# Substitutions in a minibinder against a Longimonas McjB domain protein

The target was the microcin J25-processing protein McjB C-terminal domain-containing protein from Longimonas, possibly a single domain of it.

Target sequence: MALFNRLYSLARVAWHVPWRRRRALAQALVAVPLAWAALRLVPFQRVVQASAPQPRRTADERELGRRVWAGAVVSHALFPRRPCLPQSLATRYLLARAGCPTALRIGVQRRGAGLAAHAWLERDGVPITDPDGPTSFAPLQAPSAL

Starting minibinder, 74 residues: DDEFEEILEEFYNEMKEEDGIEEFDESFREFFEARMREQFLLTKELGMSREERRREMRREFEEFRRRLKEVLNR

Modelled complex:
Amino acid sequence: MALFNRLYSLARVAWHVPWRRRRALAQALVAVPLAWAALRLVPFQRVVQASAPQPRRTADERELGRRVWAGAVVSHALFPRRPCLPQSLATRYLLARAGCPTALRIGVQRRGAGLAAHAWLERDGVPITDPDGPTSFAPLQAPSAL
Amino acid sequence: DDEFEEILEEFYNEMKEEDGIEEFDESFREFFEARMREQFLLTKELGMSREERRREMRREFEEFRRRLKEVLNR
């Protein structure tokens, strides 16, 4: 039931945004679940490599923002705890196809007596999917750079 | 697979007992399990026996733990 409510909310968002944002949402609706499934079925390194296809065109700056937004919105709609690794991988793929290769970063931090991790994307060394998060996370290991 | 889940539970318990980590946020579980699953799938692809697979999984976990300690202690 909670999933259907989140999907309904996503449909409401899609109805009120420009067509280019709706197209980005549609692309993310395919890419995010595929990234999630691939991480369960395919070795991690191969998924990381597949999320960085060679760009076929020059960067479109306005499209980059739409795809980052779509990746986040769709991930939140599909998963209540919003898994950051599938979101980052799917978004990385969509950005690369829009002409913006990015670097995947994974970091860890202590949270009280527990441990948390976060995955995010950087463009030219600047975080683009979580501008406030990387400063609190110690980089654990990054896949090979683009 | 029940074998993979058994191995994961063992590794989580070791981190709790030996490294003093009482809880694992879902974000960490997502990443750690993806890394361990990568090794598990590789051992299956290579046709390793159950004993060989557990040995390779242990080796990968110890390397991950070593790096984790280095990062968290900085």
């Amino acid at each position: 039931m909670a999933l259907f409510n989140r999907l309904y909310s996503l449909a409401r968002v899609a109805w009120h945004v420009p067509w280019r944002r709706r197209r980005a949402l549609a692309q993310a609706l395919v890419a995010v679940p595929l990234a999630w499934a691939a991480l369960r079925l395919v070795p991690f390194q191969r998924v990381v490599q597949a999320s960085a296809p060679q760009p076929r065109r020059t960067a479109d700056e306005r499209e980059l923002g739409r795809r980052v937004w779509a990746g986040a919105v769709v991930s939140h709609a599909l998963f209540p705890r919003r898994p950051c690794l599938p979101q980052s991988l799917a978004t990385r793929y969509l950005l690369a196809r829009a002409g913006c290769p990015t670097a995947l970063r994974i970091g860890v931090q202590r949270r009280g007596a527990g441990l948390a991790a976060h995955a995010w994307l950087e463009r030219d060394g600047v975080p683009i999917t979580d501008p406030d998060g990387p400063t609190s996370f110690a980089p654990l290991q990054a896949p090979s750079a683009l | 697979d029940d074998e993979f889940e058994e191995i994961l539970e063992e590794f989580y318990n070791e981190m709790k007992e030996e490294d003093g980590i009482e809880e694992f946020d879902e974000s960490f579980r997502e990443f750690f399990e993806a890394r361990m699953r990568e090794q598990f799938l590789l051992t299956k692809e290579l046709g390793m026996s159950r004993e060989e697979r557990r040995r390779e999984m242990r080796r990968e976990f110890e390397e991950f733990r070593r790096r984790l300690k280095e990062v968290l202690n900085r």

In the starting model, the binder's loop at residues 21–25 formed backbone hydrogen bonds with target Ala113 and Leu115, along a strand. Binder helix 2 stretched from target Arg81 past Leu85 to Pro43 and Phe44, while helix 3 covered a hydrophobic surface formed by target Val108, Leu115 and Leu140.

All structures and binding outcomes here come from computation, with no experimental measurement behind them. Each step was made on the best design so far, called the parent, and compared with it.

## Step 1: Glu26→Asp

Binder Glu26, early in helix 2, lay against target Arg81 and formed a salt bridge with it. Shortening it to aspartate left predicted binding unchanged, and the parent was kept. Asp26 lost the packing but retained the salt bridge, suggesting that the extra length contributed little.

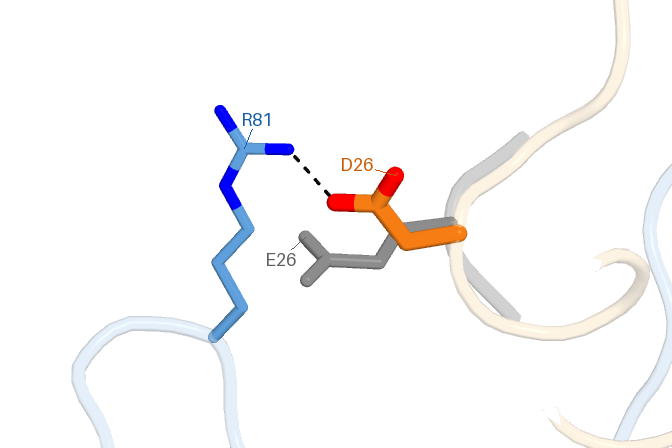
Glu26→Asp beside target Arg81, with the old side chain in gray, the new one in orange and target residues in blue. Here and below, any dashes link polar atoms that lie close in one sampled model; the text goes by what most predictions agree on, which may be fewer bonds.

## Step 2: Glu38→Leu/Leu72→Tyr

In binder helix 2, Glu38 touched target Pro43, Phe44 and Gln45 and hydrogen-bonded to the Gln45 backbone. In helix 3, Leu72 rested on target Val108, Gln109, Arg110 and Leu115. With leucine and tyrosine in their places, computed binding went down sharply, and the pair was dropped.

The variant could not be placed reliably on the target, so its contacts are unknown. Leucine's inability to form a side-chain hydrogen bond or tyrosine's bulky, polar tip could have been responsible.

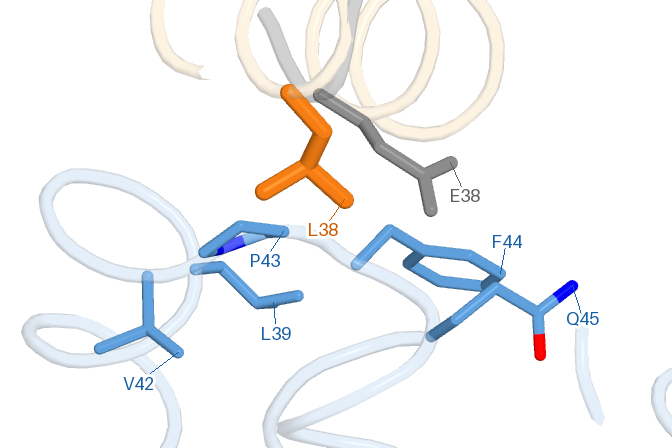
Glu38→Leu overlaid on the parent's pose, with target Leu39, Val42, Pro43, Phe44 and Gln45.

## Step 3: Phe28→Tyr

This substitution added a hydroxyl to binder Phe28, a helix 2 residue contacting target Val108, Leu115, Ala116 and Ala117. The variant scored level with the parent and was not adopted. Tyr28 kept only Leu115 and Ala116, so an aromatic ring against that strand may have been sufficient.

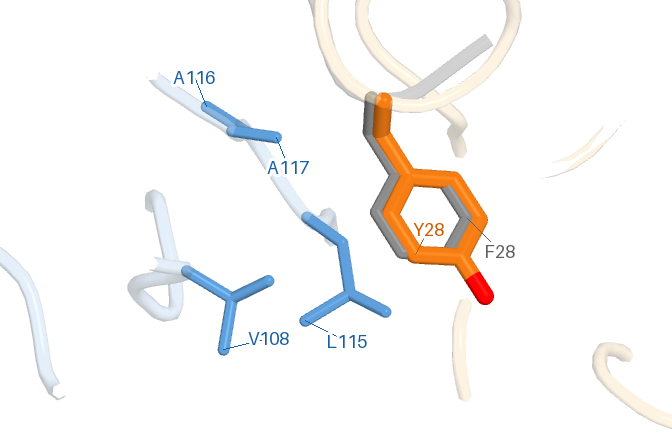
Phe28→Tyr with target Val108, Leu115, Ala116 and Ala117.

## Step 4: Leu72→Phe

Phenylalanine replaced binder Leu72, which sat against target Val108, Gln109, Arg110 and Leu115. The substitution was predicted to be harmless but offered no gain, so the parent stayed.

The ring reached the same residues. Binder Glu45 gained a salt bridge to target Arg46, while binder Arg35, Phe64 and Leu68 lost their respective links to target Gln141, Leu140 and Leu115. Ring bulk alone therefore seems an unlikely explanation for step 2.

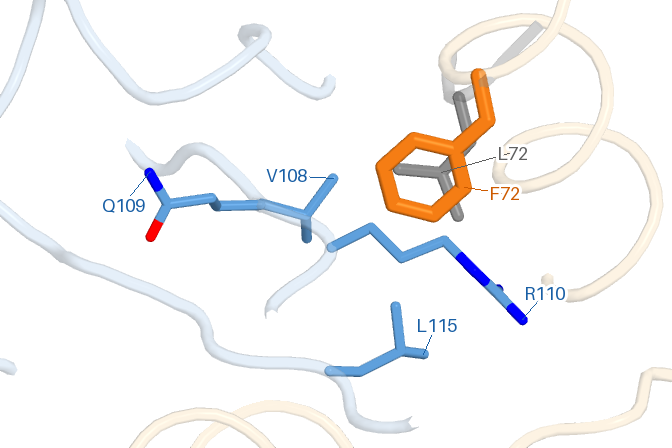
Leu72→Phe with target Val108, Gln109, Arg110 and Leu115.

## Step 5: Ser27→Asp

Near the start of helix 2, binder Ser27 touched target Ala117 and hydrogen-bonded to its backbone. The aspartate variant was predicted to bind far better and became the parent.

Asp27 contacted target Cys84 instead and hydrogen-bonded to its backbone, while binder Asp25 took over the bond to Ala117. Binder Glu30 traded a hydrogen bond to the target Leu85 backbone for a salt bridge with target Arg40, and binder Arg35 lost its bond to target Gln141. Carboxylates are good acceptors for backbone NH groups, and this one probably anchored the helix to the target's loop without sacrificing the strand.

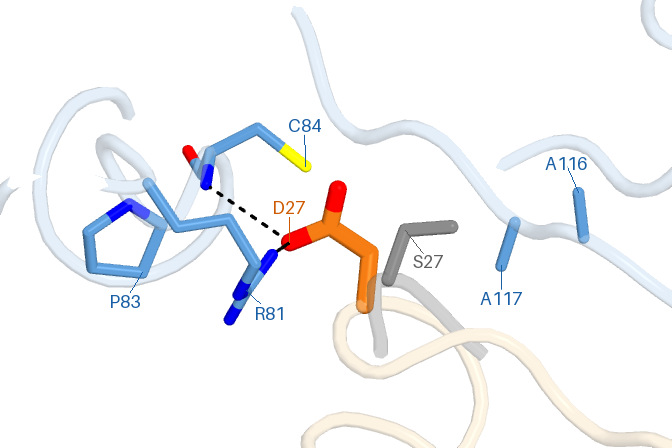
Ser27→Asp among target Arg81, Pro83, Cys84, Ala116 and Ala117.

## Step 6: Ala34→Asn

Binder Ala34, midway along helix 2, lay against target Phe44. With asparagine there, the design scored far below the parent and was set aside.

Asn34 still touched Phe44, but binder Phe31, Arg37 and Leu41 lost their respective contacts with target Phe44, Arg40 and Val42. A larger, polar group facing a hydrophobic surface may have disturbed the seating of the helix.

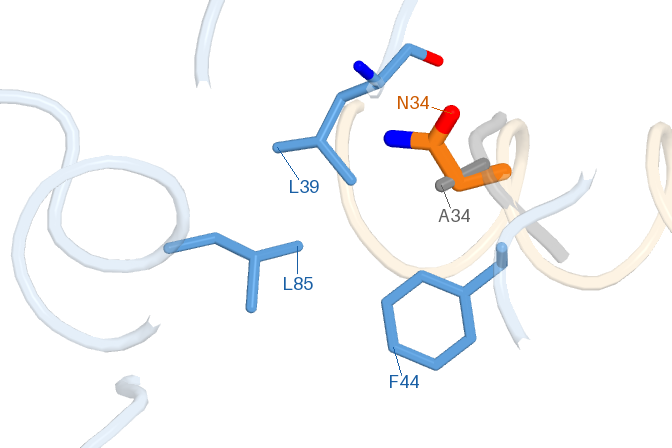
Ala34→Asn with target Leu39, Phe44 and Leu85.

## Step 7: Glu26→Val/Leu68→His

Binder Glu26 paired with target Arg81, and Leu68 in helix 3 covered target Val108 and Leu115. Predicted binding was greatly reduced by the two substitutions, and neither was kept.

The modelling gave no dependable bound arrangement. Histidine may suit that nonpolar patch poorly, while valine removes a charge and is less favorable in a helix, but these effects could not be separated.

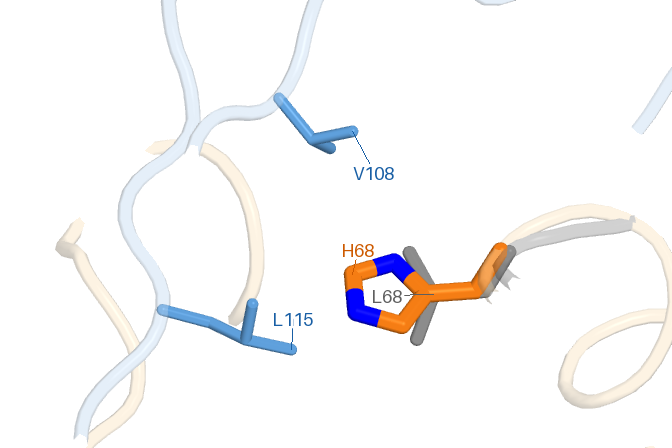
Leu68→His overlaid on the parent's pose, with target Val108 and Leu115.

## Step 8: Gly20→Lys/Ile21→Phe

In the binder loop, Gly20 grazed target Ala113, and Ile21 leaned on target Gly114 and Leu115. Computed binding held steady with lysine and phenylalanine, leaving the parent in place.

Lys20 remained at the fringe, Phe21 kept only Leu115, and binder Leu72 lost touch with that same target residue. The loop may tolerate such changes because much of its attachment runs through the backbone.

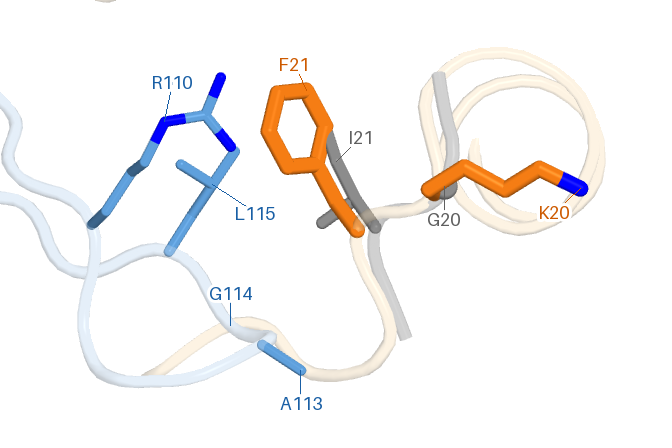
Gly20→Lys/Ile21→Phe with target Arg110, Ala113, Gly114 and Leu115.

## Step 9: Arg35→Met/Glu38→His

In this parent, helix 2 residue Arg35 touched target Phe44 and Leu146 and hydrogen-bonded to the Leu146 backbone. Binder Glu38 still met target Pro43, Phe44 and Gln45. Replacing both made no appreciable difference to predicted binding, and the variant was not retained.

Met35 kept only Phe44, while His38 preserved the packing at its position and bonded to the backbones of Phe44 and Gln45. Binder Phe31 lost its Phe44 contact. Gains and losses may have cancelled.

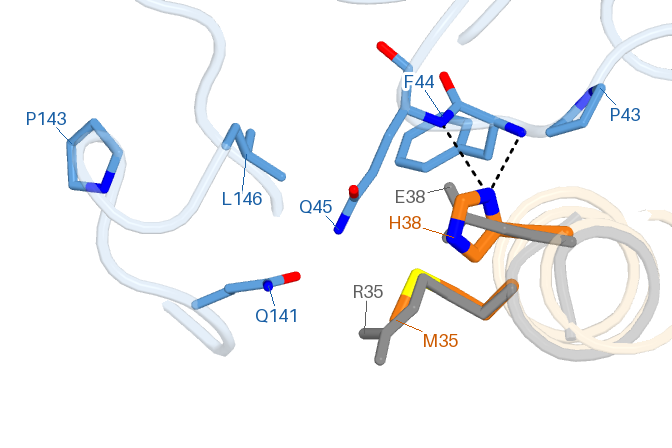
Arg35→Met/Glu38→His with target Pro43, Phe44, Gln45, Gln141, Pro143 and Leu146.

## Step 10: Glu38→Ser/Val71→Ala

Two binder side chains were shortened: Glu38, on target Pro43, Phe44 and Gln45, and Val71 in helix 3, on target Ala138 and Leu140. Predicted binding was improved, and both substitutions passed into the new parent.

Ser38 sat against Pro43 and Phe44 and hydrogen-bonded to the Phe44 backbone. Ala71 retained Leu140, and binder Leu42 now reached target Pro43. Smaller side chains perhaps allowed a closer fit, although neither can be credited alone. His38 had also bonded to Phe44 without a net gain, so that bond may not be the whole explanation.

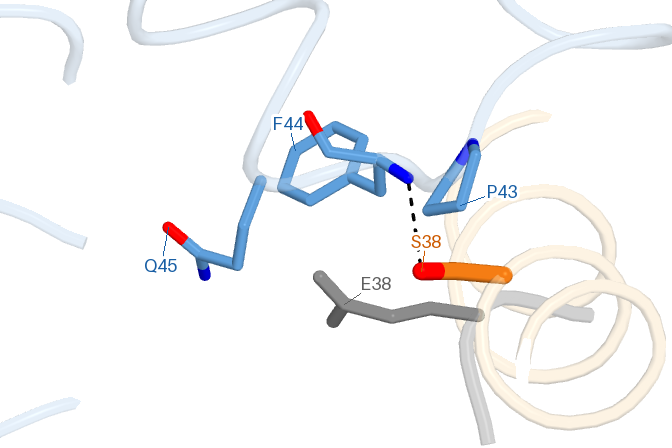
Glu38→Ser with target Pro43, Phe44 and Gln45.

## Step 11: Glu26→Asp

On the new parent, aspartate again replaced binder Glu26, the partner of target Arg81. The two designs scored alike, and glutamate stayed. Asp26 maintained both the packing and the salt bridge, so either acid appeared able to serve.

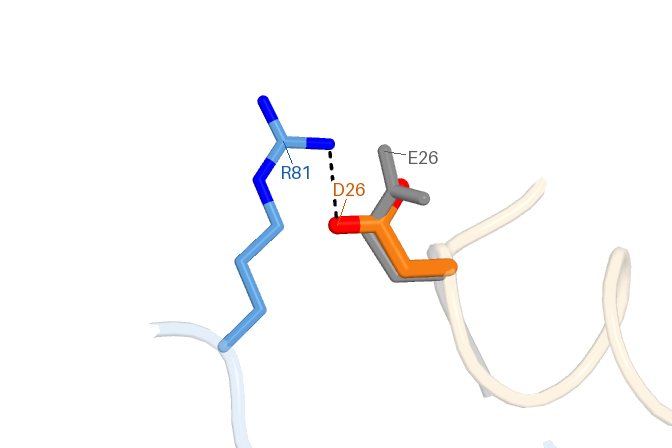
Glu26→Asp next to target Arg81.

## Step 12: Arg35→Lys/Leu42→Asp

Along binder helix 2, Arg35 contacted target Phe44, and Leu42 contacted target Pro43. The pair of substitutions was predicted to be neutral and was not carried forward.

Lys35 and Asp42 kept those same partners, which suggests loose chemical requirements at both positions. The salt bridge from binder Glu26 to target Arg81 disappeared at no evident net cost.

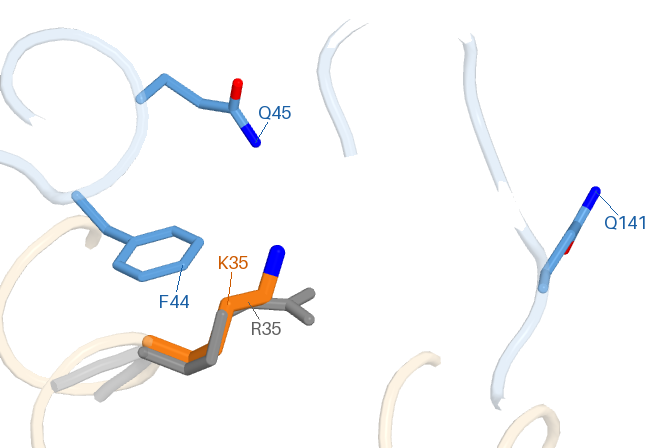
Arg35→Lys with target Phe44, Gln45 and Gln141.

## Step 13: Phe24→Met/Glu45→Tyr

Phe24 in the binder loop rested on target Leu115, while Glu45 in helix 2 formed a salt bridge with target Arg46. The variant was predicted to bind far worse and was discarded.

Met24 only brushed Leu115, Tyr45 found no consistent partner, and binder Ile21 lost contact with target Gly114. Looser loop packing, the missing charge pair or both could account for the drop.

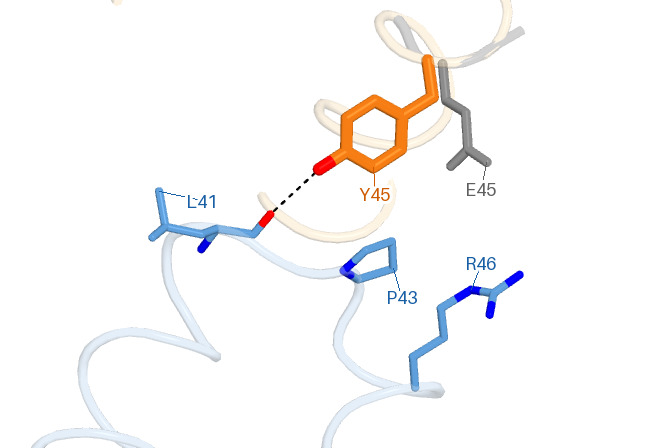
Glu45→Tyr with target Leu41, Pro43 and Arg46.

## Step 14: Phe31→Tyr/Arg74→Gln

Binder Phe31 projected from helix 2 among target Phe44, Leu85, Ile106 and Leu140, whereas the C-terminal Arg74 had no lasting target contact. Computed binding went up with tyrosine and glutamine, making this variant the parent.

Tyr31 had the same neighbors, Gln74 remained free, and binder Phe28 lost contact with target Ala116. These contacts do not explain the gain, and neither substitution was tested alone.

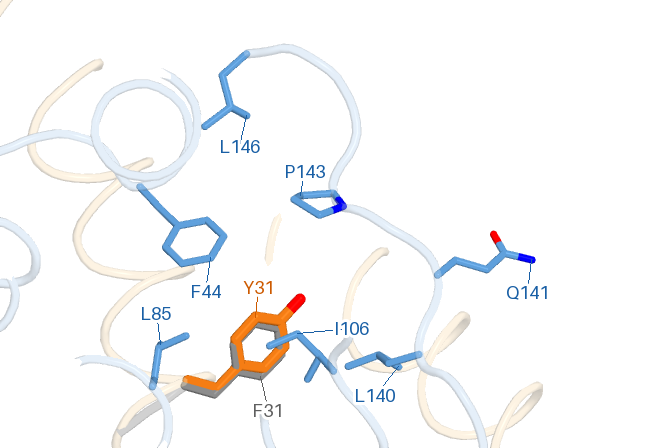
Phe31→Tyr among target residues including Phe44, Leu85, Ile106 and Leu140.

## Step 15: Thr43→Ala

Binder Thr43, in helix 2, did not consistently touch the target. Alanine left predicted binding where it was, and the parent stood. Ala43 was equally uninvolved, probably explaining the lack of effect.

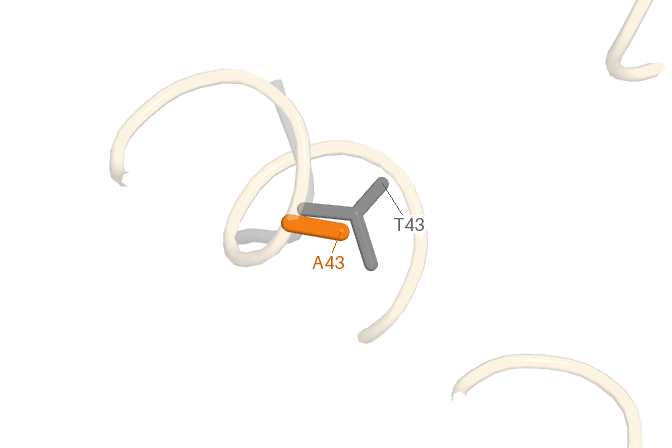
Thr43→Ala, with no target residue near enough to draw.

## Step 16: Asp1→Ser/Thr43→Ala

The same alanine was combined with serine at the binder's N-terminus. Neither Asp1 nor Thr43 had a stable target partner. The variant scored about the same as the parent and was not kept. Neither new residue engaged the target, consistent with both lying outside the interface.

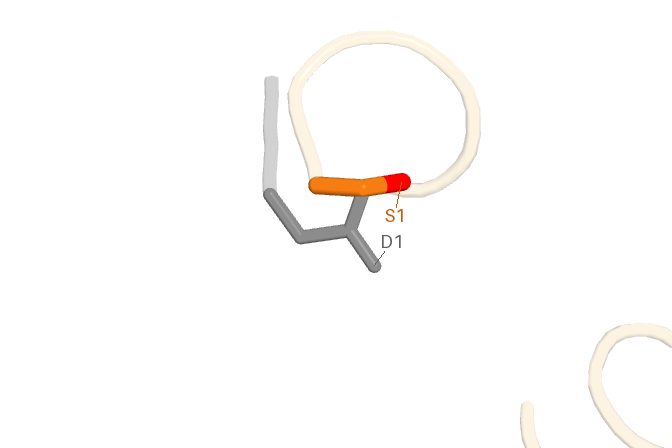
Asp1→Ser, with no target residue close enough to show.

## Step 17: Glu26→Asp/Arg35→Leu

Binder Glu26 formed its salt bridge with target Arg81, and binder Arg35 now lay on target Phe44 and Pro143. Predicted binding was unchanged by aspartate and leucine, so the parent remained.

Asp26 touched Arg81 without the salt bridge, and Leu35 kept only Phe44. Binder Phe28 regained target Ala116, while binder Phe64 lost target Leu140. Arginine, methionine, lysine and leucine all reached Phe44, suggesting that position 35 mainly supplied an aliphatic surface.

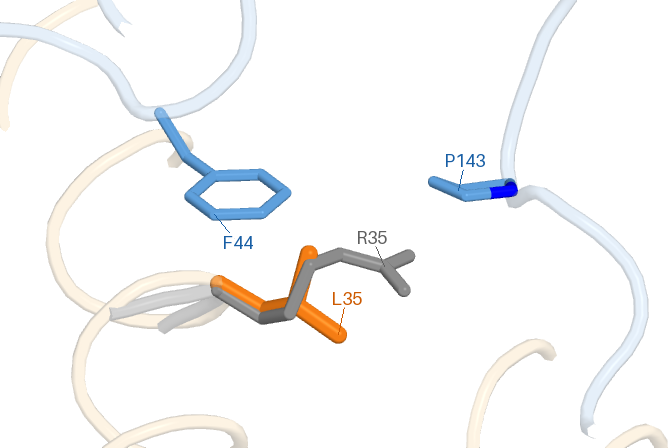
Arg35→Leu with target Phe44 and Pro143.

## Step 18: Glu26→Asp

Binder Glu26, still paired with target Arg81, was shortened on its own. Computed binding stayed about level, and the substitution was not adopted. Asp26 kept the salt bridge without the packing, again implying that length mattered little.

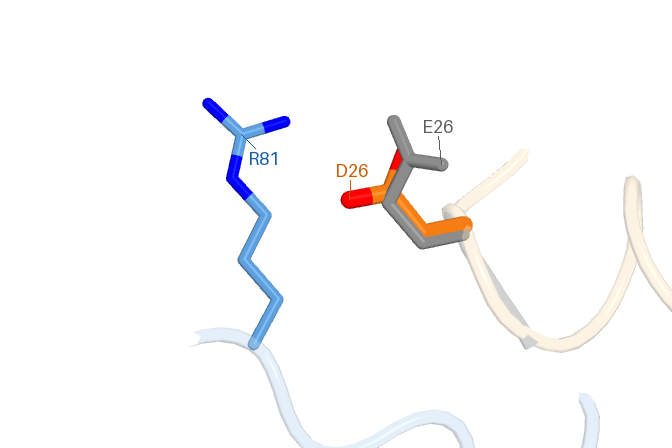
Glu26→Asp alongside target Arg81.

## The resulting design

The best design came from step 14 and carried Ser27→Asp/Phe31→Tyr/Glu38→Ser/Val71→Ala/Arg74→Gln. It was predicted to bind far better than the start, with a confidently modelled interface.

Final sequence: DDEFEEILEEFYNEMKEEDGIEEFDEDFREYFEARMRSQFLLTKELGMSREERRREMRREFEEFRRRLKEALNQ

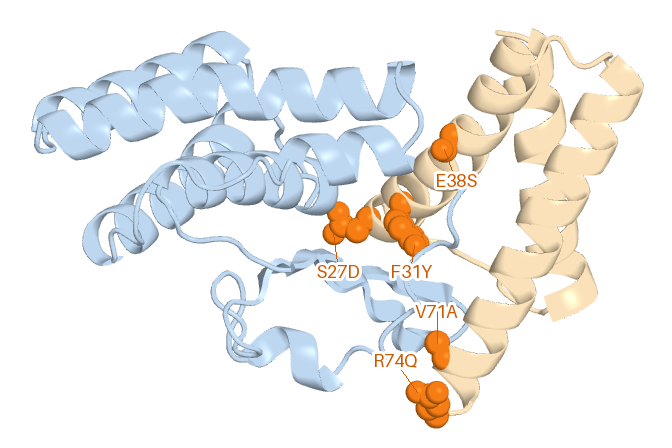
The final complex, with the target in pale blue, the binder in pale orange and side chains that differ from the start as orange spheres.

## What the predictions favor

The predictions favor polar binder side chains that reach the target's backbone. Aspartate at 27, bonded to target Cys84, has the clearest support. Serine at 38, bonded to target Phe44, is supported only together with alanine at 71. The best model also joined binder residues 22, 23 and 25 to the backbone of target Ala113 and Leu115, and paired binder Asp25, Glu26, Glu30 and Glu45 with target Arg111, Arg81, Arg40 and Arg46, respectively.

Aromatic binder residues at 24, 28 and 31 and leucines at 68 and 72 carried much of the modelled packing over target Phe44, Leu85, Val108, Leu115 and Leu140. Tyrosine at 31 was favored jointly with glutamine at 74. Positions 28 and 72 tolerated tyrosine and phenylalanine, respectively, while 26 accepted either acid and 35 several long side chains.

The predictions argue most directly against asparagine at binder position 34, where a small nonpolar residue appears to fit best. They also disfavor Glu38→Leu/Leu72→Tyr, Glu26→Val/Leu68→His and Phe24→Met/Glu45→Tyr. Although those pairs were never separated, the cautious choice is to keep a hydrogen-bonding group at 38, acids at 26 and 45, and hydrophobic cover over target Leu115.